Designing an antibody against the HMA domain of RAN1

Our target is the HMA domain of the copper-transporting ATPase RAN1 from Arabidopsis thaliana: LVGQFTIGGMTCAACVNSVEGILRDLPGVKRAVVALSTSLGEVEYDPNVINKDDIVNAIEDAGFEGS

We start from this antibody Fv, with each chain numbered sequentially: VH: QVQLVQSGAEVKKPGASVKVSCKASGYTSINALIHWVRQAPGQGLEWMGRIAIPVNRRKYAPRLQDRVTMTRDTSTSTVYMELSSLRSEDTAVYYCARDDVIEHRYYWGQGTTVTVSS VL: DVVMTQSPLSLPVTLGQPASISCKSSQSLPSSYASTNKHWFQQRPGQSPRRLIYKVSERDSGVPDRFSGSGSGTDFTLKISRVEAEDVGVYYCMQSRRGLSTFGQGTRLEIK

Predicted starting complex, target first:
Amino acid sequence: LVGQFTIGGMTCAACVNSVEGILRDLPGVKRAVVALSTSLGEVEYDPNVINKDDIVNAIEDAGFEGS
Amino acid sequence: QVQLVQSGAEVKKPGASVKVSCKASGYTSINALIHWVRQAPGQGLEWMGRIAIPVNRRKYAPRLQDRVTMTRDTSTSTVYMELSSLRSEDTAVYYCARDDVIEHRYYWGQGTTVTVSS
Amino acid sequence: DVVMTQSPLSLPVTLGQPASISCKSSQSLPSSYASTNKHWFQQRPGQSPRRLIYKVSERDSGVPDRFSGSGSGTDFTLKISRVEAEDVGVYYCMQSRRGLSTFGQGTRLEIK
């Protein structure tokens, strides 16, 4: 599946790289691309392993705003 | 080297408020979580909440959310935890802890003893 | 709310012997995120806590390799392969979810 997520609180390229790294390290995530200008992340994931709520939880647990 | 230095011990009466500070010095990541954790005498650790840096987002433990406020002063690299309507069961050592999530570093302050007694 | 239950609560161990501490989360499964949001802390007598293990099995910097973590789903274990005198203290598991964190009640490790 491919999901789109709003990611609040990213202020620079280092924040983007951080969020991409966190998402890519999640079991079940195949790829993640995050754009600072739109505050959006696109995540391709295996729904049998991980769901959208888990991805939001990971974003929130890293201190960013996820939805 | 990162250090977290907390404000000094406090003695308060029931019904008062207390505000504990936690100042970071040394090199620190631009993204961090600052947690507040308390420990009553002879008891375990209780997570109170956290404030995210730089986004200034706060999450509080549900049991405390009506009484706790966490704030920050970016200019002094200091975060604050304020607990209102104090009761004797709030007597504890209050710790701040900094989680540099991306760099996988975790630091603790020295603790601040808050005593609530009549 | 998530409840973290540790066992045992008191763990007397002979020097040089292994020790194992279990932590169980009340949070539902199955979630792969659950394997990345659990951590272990140590508090030696009279000291601030320190993190030992993050993301179930990753040792924090400076933590000896006799400490290891494992687990899946709701079950999470800290093992010490050979207990040393400096390991005396209280050990806490912790889980984060939705930006909220919860500690277990603690396991007191003592040398007998």
């Amino acid at each position: 599946l491919v999901g789109q997520f709003t990611i609040g609180g990213m202020t620079c390229a280092a924040c983007v790289n951080s969020v991409e790294g966190i998402l890519r390290d999640l079991p079940g995530v195949k790829r993640a691309v995050v754009a600072l200008s739109t505050s959006l992340g696109e995540v391709e994931y295996d729904p049998n392993v991980i769901n959208k709520d888990d991805i939001v939880n990971a974003i929130e647990d890293a201190g960013f705003e996820g939805s | 080297q990162v250090q977290l230095v907390q404000s000094g011990a406090e003695v308060k009466k029931p019904g008062a408020s207390v505000k504990v500070s936690c100042k970071a010095s040394g090199y620190t990541s631009i993204n961090a979580l600052i947690h507040w954790v308390r420990q009553a005498p002879g008891q375990g650790l209780e997570w109170m909440g956290r404030i995210a840096i730089p986004v200034n987002r706060r999450k509080y433990a549900p049991r405390l959310q009506d009484r706790v406020t966490m704030t920050r002063d970016t200019s002094t690299s200091t975060v604050y935890m304020e607990l209102s309507s104090l009761r004797s069961e709030d007597t504890a050592v209050y710790y701040c802890a900094r989680d540099d999530v991306i760099e996988h570093r975790y630091y603790w302050g020295q603790g601040t003893t808050v005593t609530v007694s009549s | 709310d998530v409840v973290m239950t540790q066992s045992p609560l008191s763990l007397p161990v002979t020097l040089g012997q292994p020790a194992s501490i279990s932590c169980k989360s009340s949070q539902s499964l199955p979630s792969s995120y659950a394997s990345t949001n659990k951590h272990w802390f140590q508090q030696r007598p009279g000291q601030s806590p320190r993190r030992l293990i993050y993301k179930v099995s990753e040792r924090d910097s400076g933590v000896p390799d006799r400490f290891s973590g494992s687990g899946s789903g709701t079950d999470f274990t800290l093992k010490i392969s050979r207990v040393e005198a400096e390991d005396v203290g209280v050990y806490y598991c912790m889980q984060s979810r939705r930006g909220l964190s919860t500690f277990g009640q603690g396991t007191r490790l003592e040398i007998k």

All structures and outcomes here are computed predictions, and no binding has been measured.

We begin with heavy-chain I102L + light-chain S32I. I102 rests against target S18 and I22, and S32 hydrogen-bonds to the backbone of target V49. The design ranks about the same, so we keep the starting sequence. Leucine covers the same helical patch, while I32 meets target P27 and V49, bonding to the latter backbone to backbone.

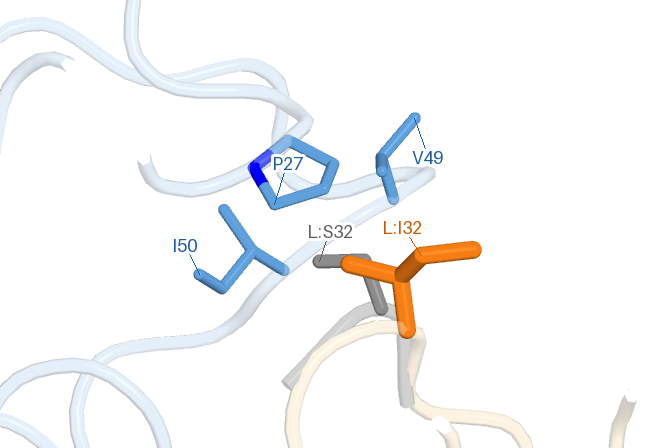
Light-chain S32I near target P27, V49 and I50, with the old side chain gray, the new one orange and target residues blue. Dashes in these pictures mark polar contacts in a single prediction; some don't hold up in repeat predictions, and the text doesn't count them.

Next comes heavy-chain V55N + I102L with light-chain S32I. V55 lies against target G9. This combination is predicted to bind better and becomes the working design. Only V55N separates it from the previous design, so here we can assign credit. Asparagine hydrogen-bonds to the backbone of target G9 and G63, and its amide probably suits loops where glycine leaves the main chain accessible.

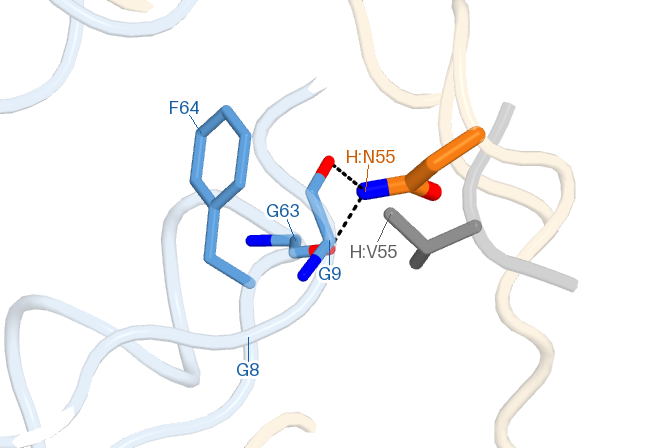
Heavy-chain V55N beside target G9 and G63.

Now consider heavy-chain N31S with light-chain S96Y + R97Y. N31 hydrogen-bonds to target S18 and the A14 backbone, S96 grazes target D61, and R97 forms a salt bridge with target D53. The calculation disfavors this design. The binder shifts: heavy-chain S31 reaches target A62 and F64, light-chain Y96 leans on target D61, and light-chain Y97 has no lasting partner. The lost polar contacts may contribute.

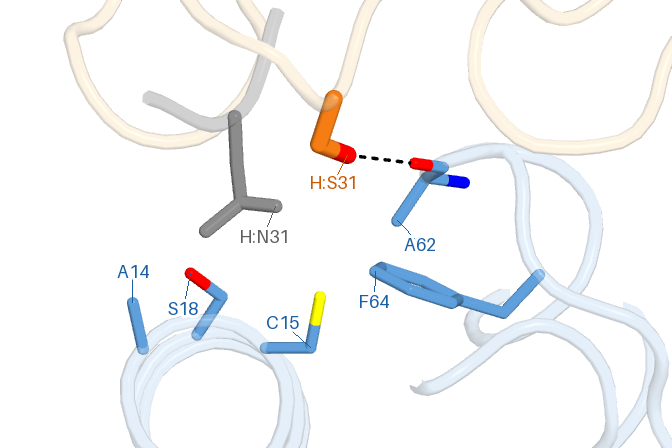
Heavy-chain N31S with target A14, S18, A62 and F64.

Back on the working design, we try heavy-chain P54I + light-chain R97L. P54 touches target C15, and R97 pairs with target D53. The result ranks higher, and both substitutions stay. I54 now spans target C15 and F64, while L97 only brushes target N57 and D61. Broader hydrophobic contact is a plausible reason, though we cannot separate the two changes.

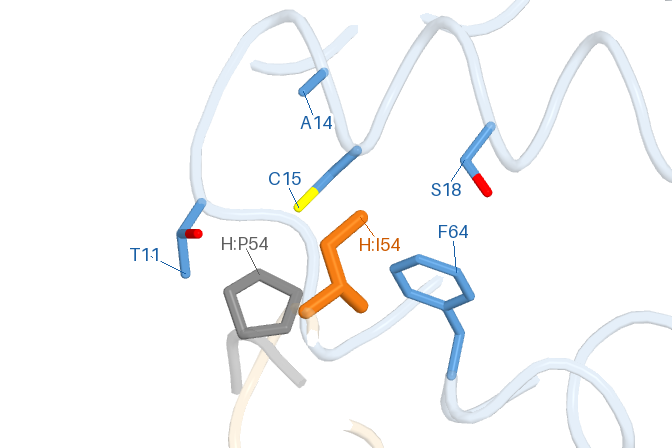
Heavy-chain P54I beside target C15 and F64.

What about heavy-chain N31T with light-chain I32Y + L97N? N31 hydrogen-bonds to target S18, whereas I32 skims target N48 and L97 skims target N57 and D61. The ranking hardly moves, and the working design stands. Threonine loses the hydrogen bond, but Y32 rests on target P27 and N97 bonds to target N57, so gains and losses may cancel.

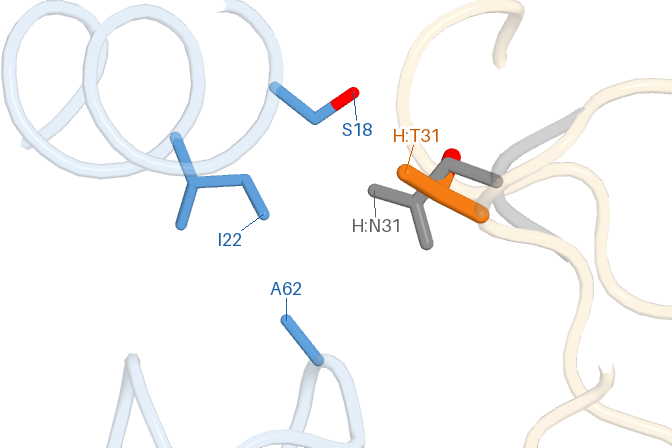
Heavy-chain N31T near target S18, I22 and A62.

We turn to heavy-chain I54W + N55I. I54 sits on target C15 and F64, and N55 bonds to the backbone of target G9 and G63. This design is expected to be a far weaker binder. The pose changes, with tryptophan lying across target G9, G63 and F64 and bonding to the G9 backbone, while I55 makes only faint contact. Extra bulk, the missing amide or both could be responsible.

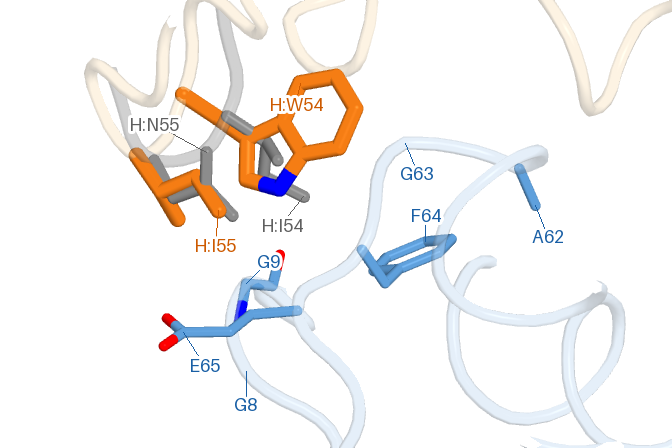
Heavy-chain I54W + N55I near target G9, G63 and F64, with the old binder laid onto the new pose.

Take heavy-chain N31H + light-chain T36M. In the working design, N31 bonds to target S18 and T36 touches target P27. The pair ranks lower and is dropped. Methionine keeps the P27 contact. Histidine touches target S18 and F64 but bonds to the target's A62 backbone, as serine did here. That rearrangement may be unhelpful, although neither substitution comes alone.

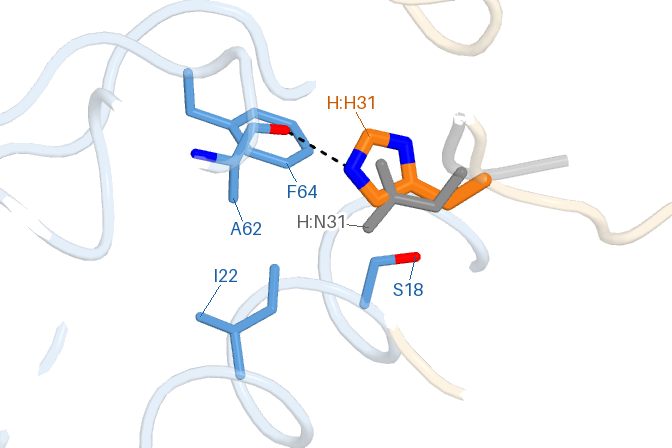
Heavy-chain N31H with target S18, A62 and F64.

The next design is light-chain L29H + S31F + I32A. L29 lies along target D53, D54 and N57, S31 bonds to target D54, and I32 grazes target N48. The calculation shows no real preference, so nothing is carried forward. H29 loses steady contact, but phenylalanine takes over the same patch and the A32 backbone bonds to target D54. The loop seems to redistribute its work.

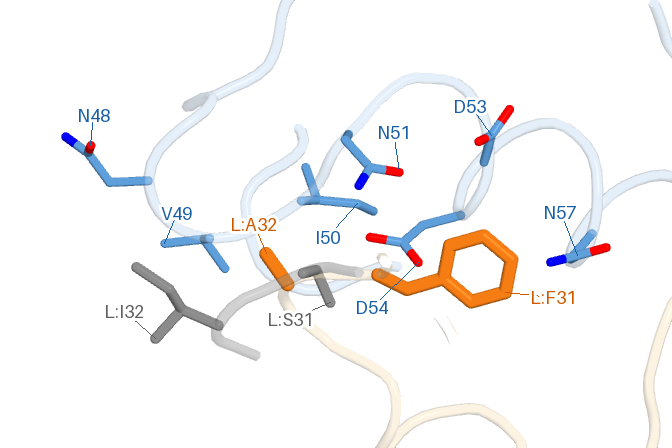
Light-chain S31F + I32A near target V49, I50, D53, D54 and N57.

Then we have heavy-chain R57I + light-chain P30R. R57 touches target G9 and forms a salt bridge with target E65, while P30 brushes target N51 and D53. This is predicted to bind slightly better and becomes the working design. I57 rests against target E65, heavy-chain N55 settles onto target G9, and R30 has no regular partner. A snugger fit around the asparagine might explain the small gain.

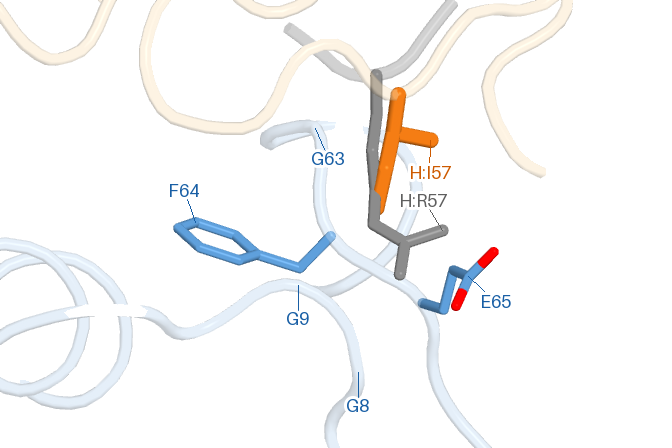
Heavy-chain R57I beside target G9 and E65.

From there we try heavy-chain I57R + L102I with light-chain L97Y. I57 contacts target E65, L102 covers target S18, G21 and I22, and L97 skims target N57 and D61. The design is disfavored. Arginine restores the salt bridge, I102 keeps the helical patch, and Y97 meets target N57. Heavy-chain A52 and N55 lose their packing against target G63 and G9, respectively, which may be the cost.

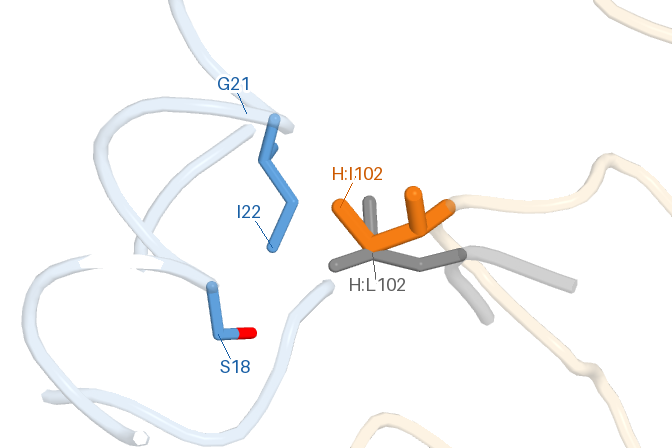
Heavy-chain L102I against target S18, G21 and I22.

Consider heavy-chain L102Y + light-chain S31L. L102 occupies that same helical patch, and S31 hydrogen-bonds to target D54. Predicted binding is essentially unchanged, and we keep the working design. Tyrosine retains target S18 and G21, while L31 lies along target D53, D54 and N57. Both positions appear to accept quite different side chains.

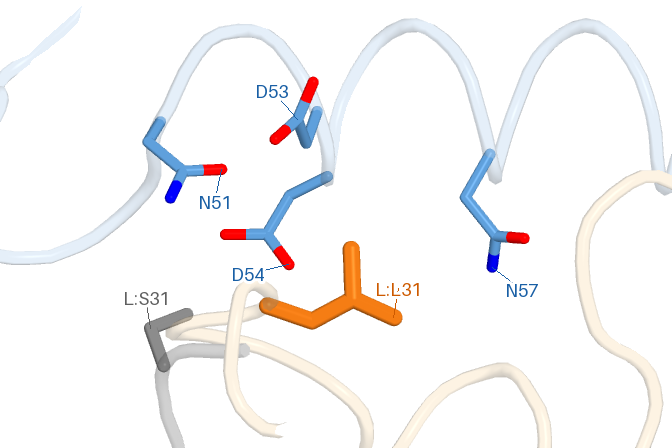
Light-chain S31L near target D53, D54 and N57, with the old binder laid onto the new pose.

Now we make heavy-chain L33D + light-chain R30N. L33 sits against target A62, and R30 has no stable contact. This design ranks far lower. Although N30 bonds to target D53, D33 scarcely reaches target D61, A62 and G63. The likelier cause is the aspartate, which replaces a hydrophobic contact with a negative charge beside an acidic surface.

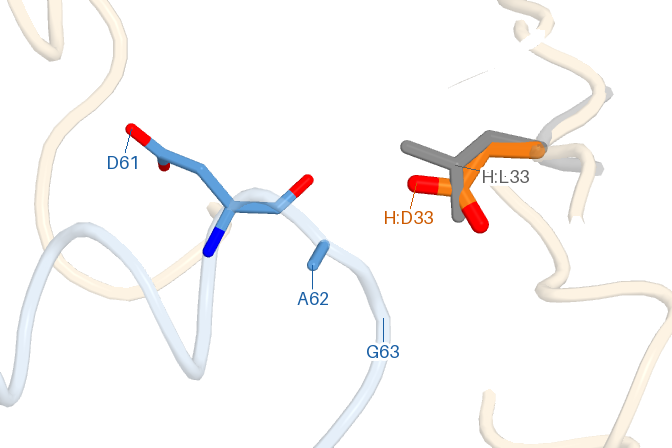
Heavy-chain L33D beside target D61, A62 and G63.

Another design combines heavy-chain L102S with light-chain R30N + R98N. L102 covers its helical patch and R30 is unengaged. R98 touches target V56, pairs with target E60 and bonds through its backbone to target N57. The result ranks about level with the working design, which stays. S102 loses steady contact, N98 keeps only the backbone bond, and the N30 backbone bonds to target N51. The contacts do not readily explain why these losses cost so little.

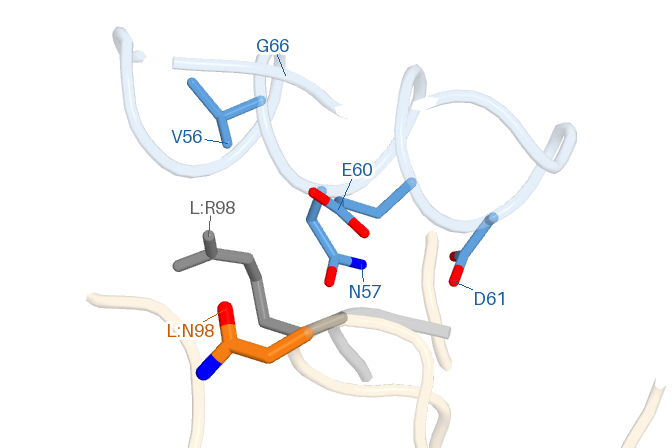
Light-chain R98N near target V56, N57 and E60.

We move to heavy-chain N55V + I57R with light-chain K38R. N55 bonds to the backbone of target G9 and G63, I57 touches target E65, and K38 has no steady partner. The design is predicted to bind much worse. Valine touches target G9 and F64 without hydrogen bonds, R57 bonds to the backbone of target G63 and F64, and R38 remains unengaged. Heavy-chain I54 also loses target F64. Removing the amide again looks costly.

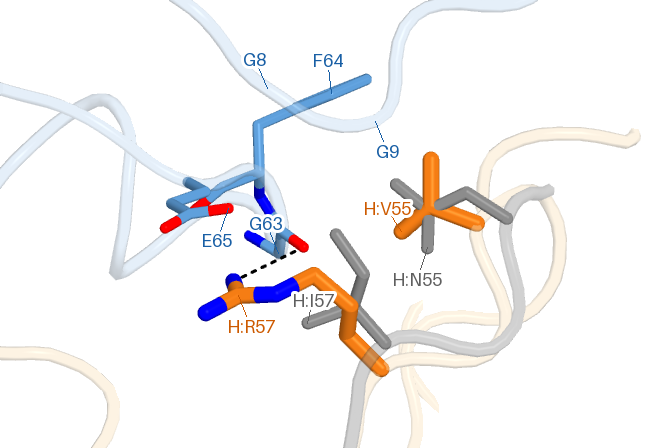
Heavy-chain N55V + I57R with target G9, G63, F64 and E65.

The best design overall therefore carries heavy-chain P54I + V55N + R57I + I102L and light-chain P30R + S32I + R97L. It ranks far higher than the start, with moderate confidence in its predicted interface: VH: QVQLVQSGAEVKKPGASVKVSCKASGYTSINALIHWVRQAPGQGLEWMGRIAIINNIRKYAPRLQDRVTMTRDTSTSTVYMELSSLRSEDTAVYYCARDDVLEHRYYWGQGTTVTVSS VL: DVVMTQSPLSLPVTLGQPASISCKSSQSLRSIYASTNKHWFQQRPGQSPRRLIYKVSERDSGVPDRFSGSGSGTDFTLKISRVEAEDVGVYYCMQSLRGLSTFGQGTRLEIK

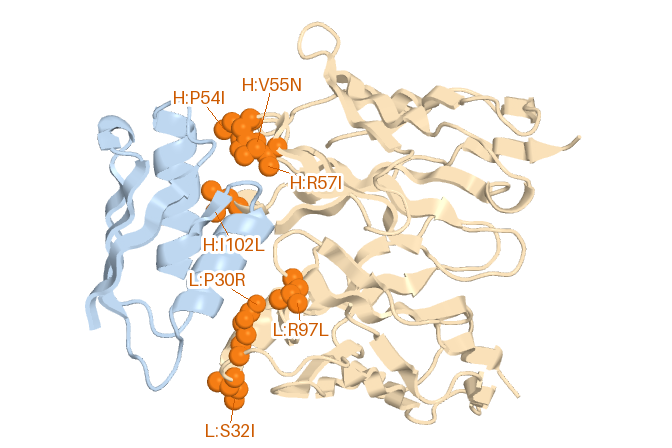
The final complex, with the target pale blue, the binder pale orange and side chains that differ from the start as orange spheres.

So what does this target want? Most clearly, the predictions favor asparagine at heavy-chain 55, bonding to the backbone of target G9 and G63. Around it, they favor moderately sized hydrophobic side chains: heavy-chain I54 on target C15 and F64, heavy-chain L33 on target A62 and, more tentatively, heavy-chain I57 on target E65. None of those three is tested alone.

On the light chain, S31, S96, R98 and the G99 backbone make polar contacts with the target's acidic helix from D54 to D61. Yet light-chain 31 and 98 seem tolerant of change, as does heavy-chain 102, and salt bridges are no guarantee of a higher rank.

The predictions disfavor designs with valine or isoleucine at heavy-chain 55. With less certainty, because other substitutions come along, they also argue against tryptophan at heavy-chain 54, aspartate at heavy-chain 33, serine or histidine at heavy-chain 31, and tyrosine at light-chain 97.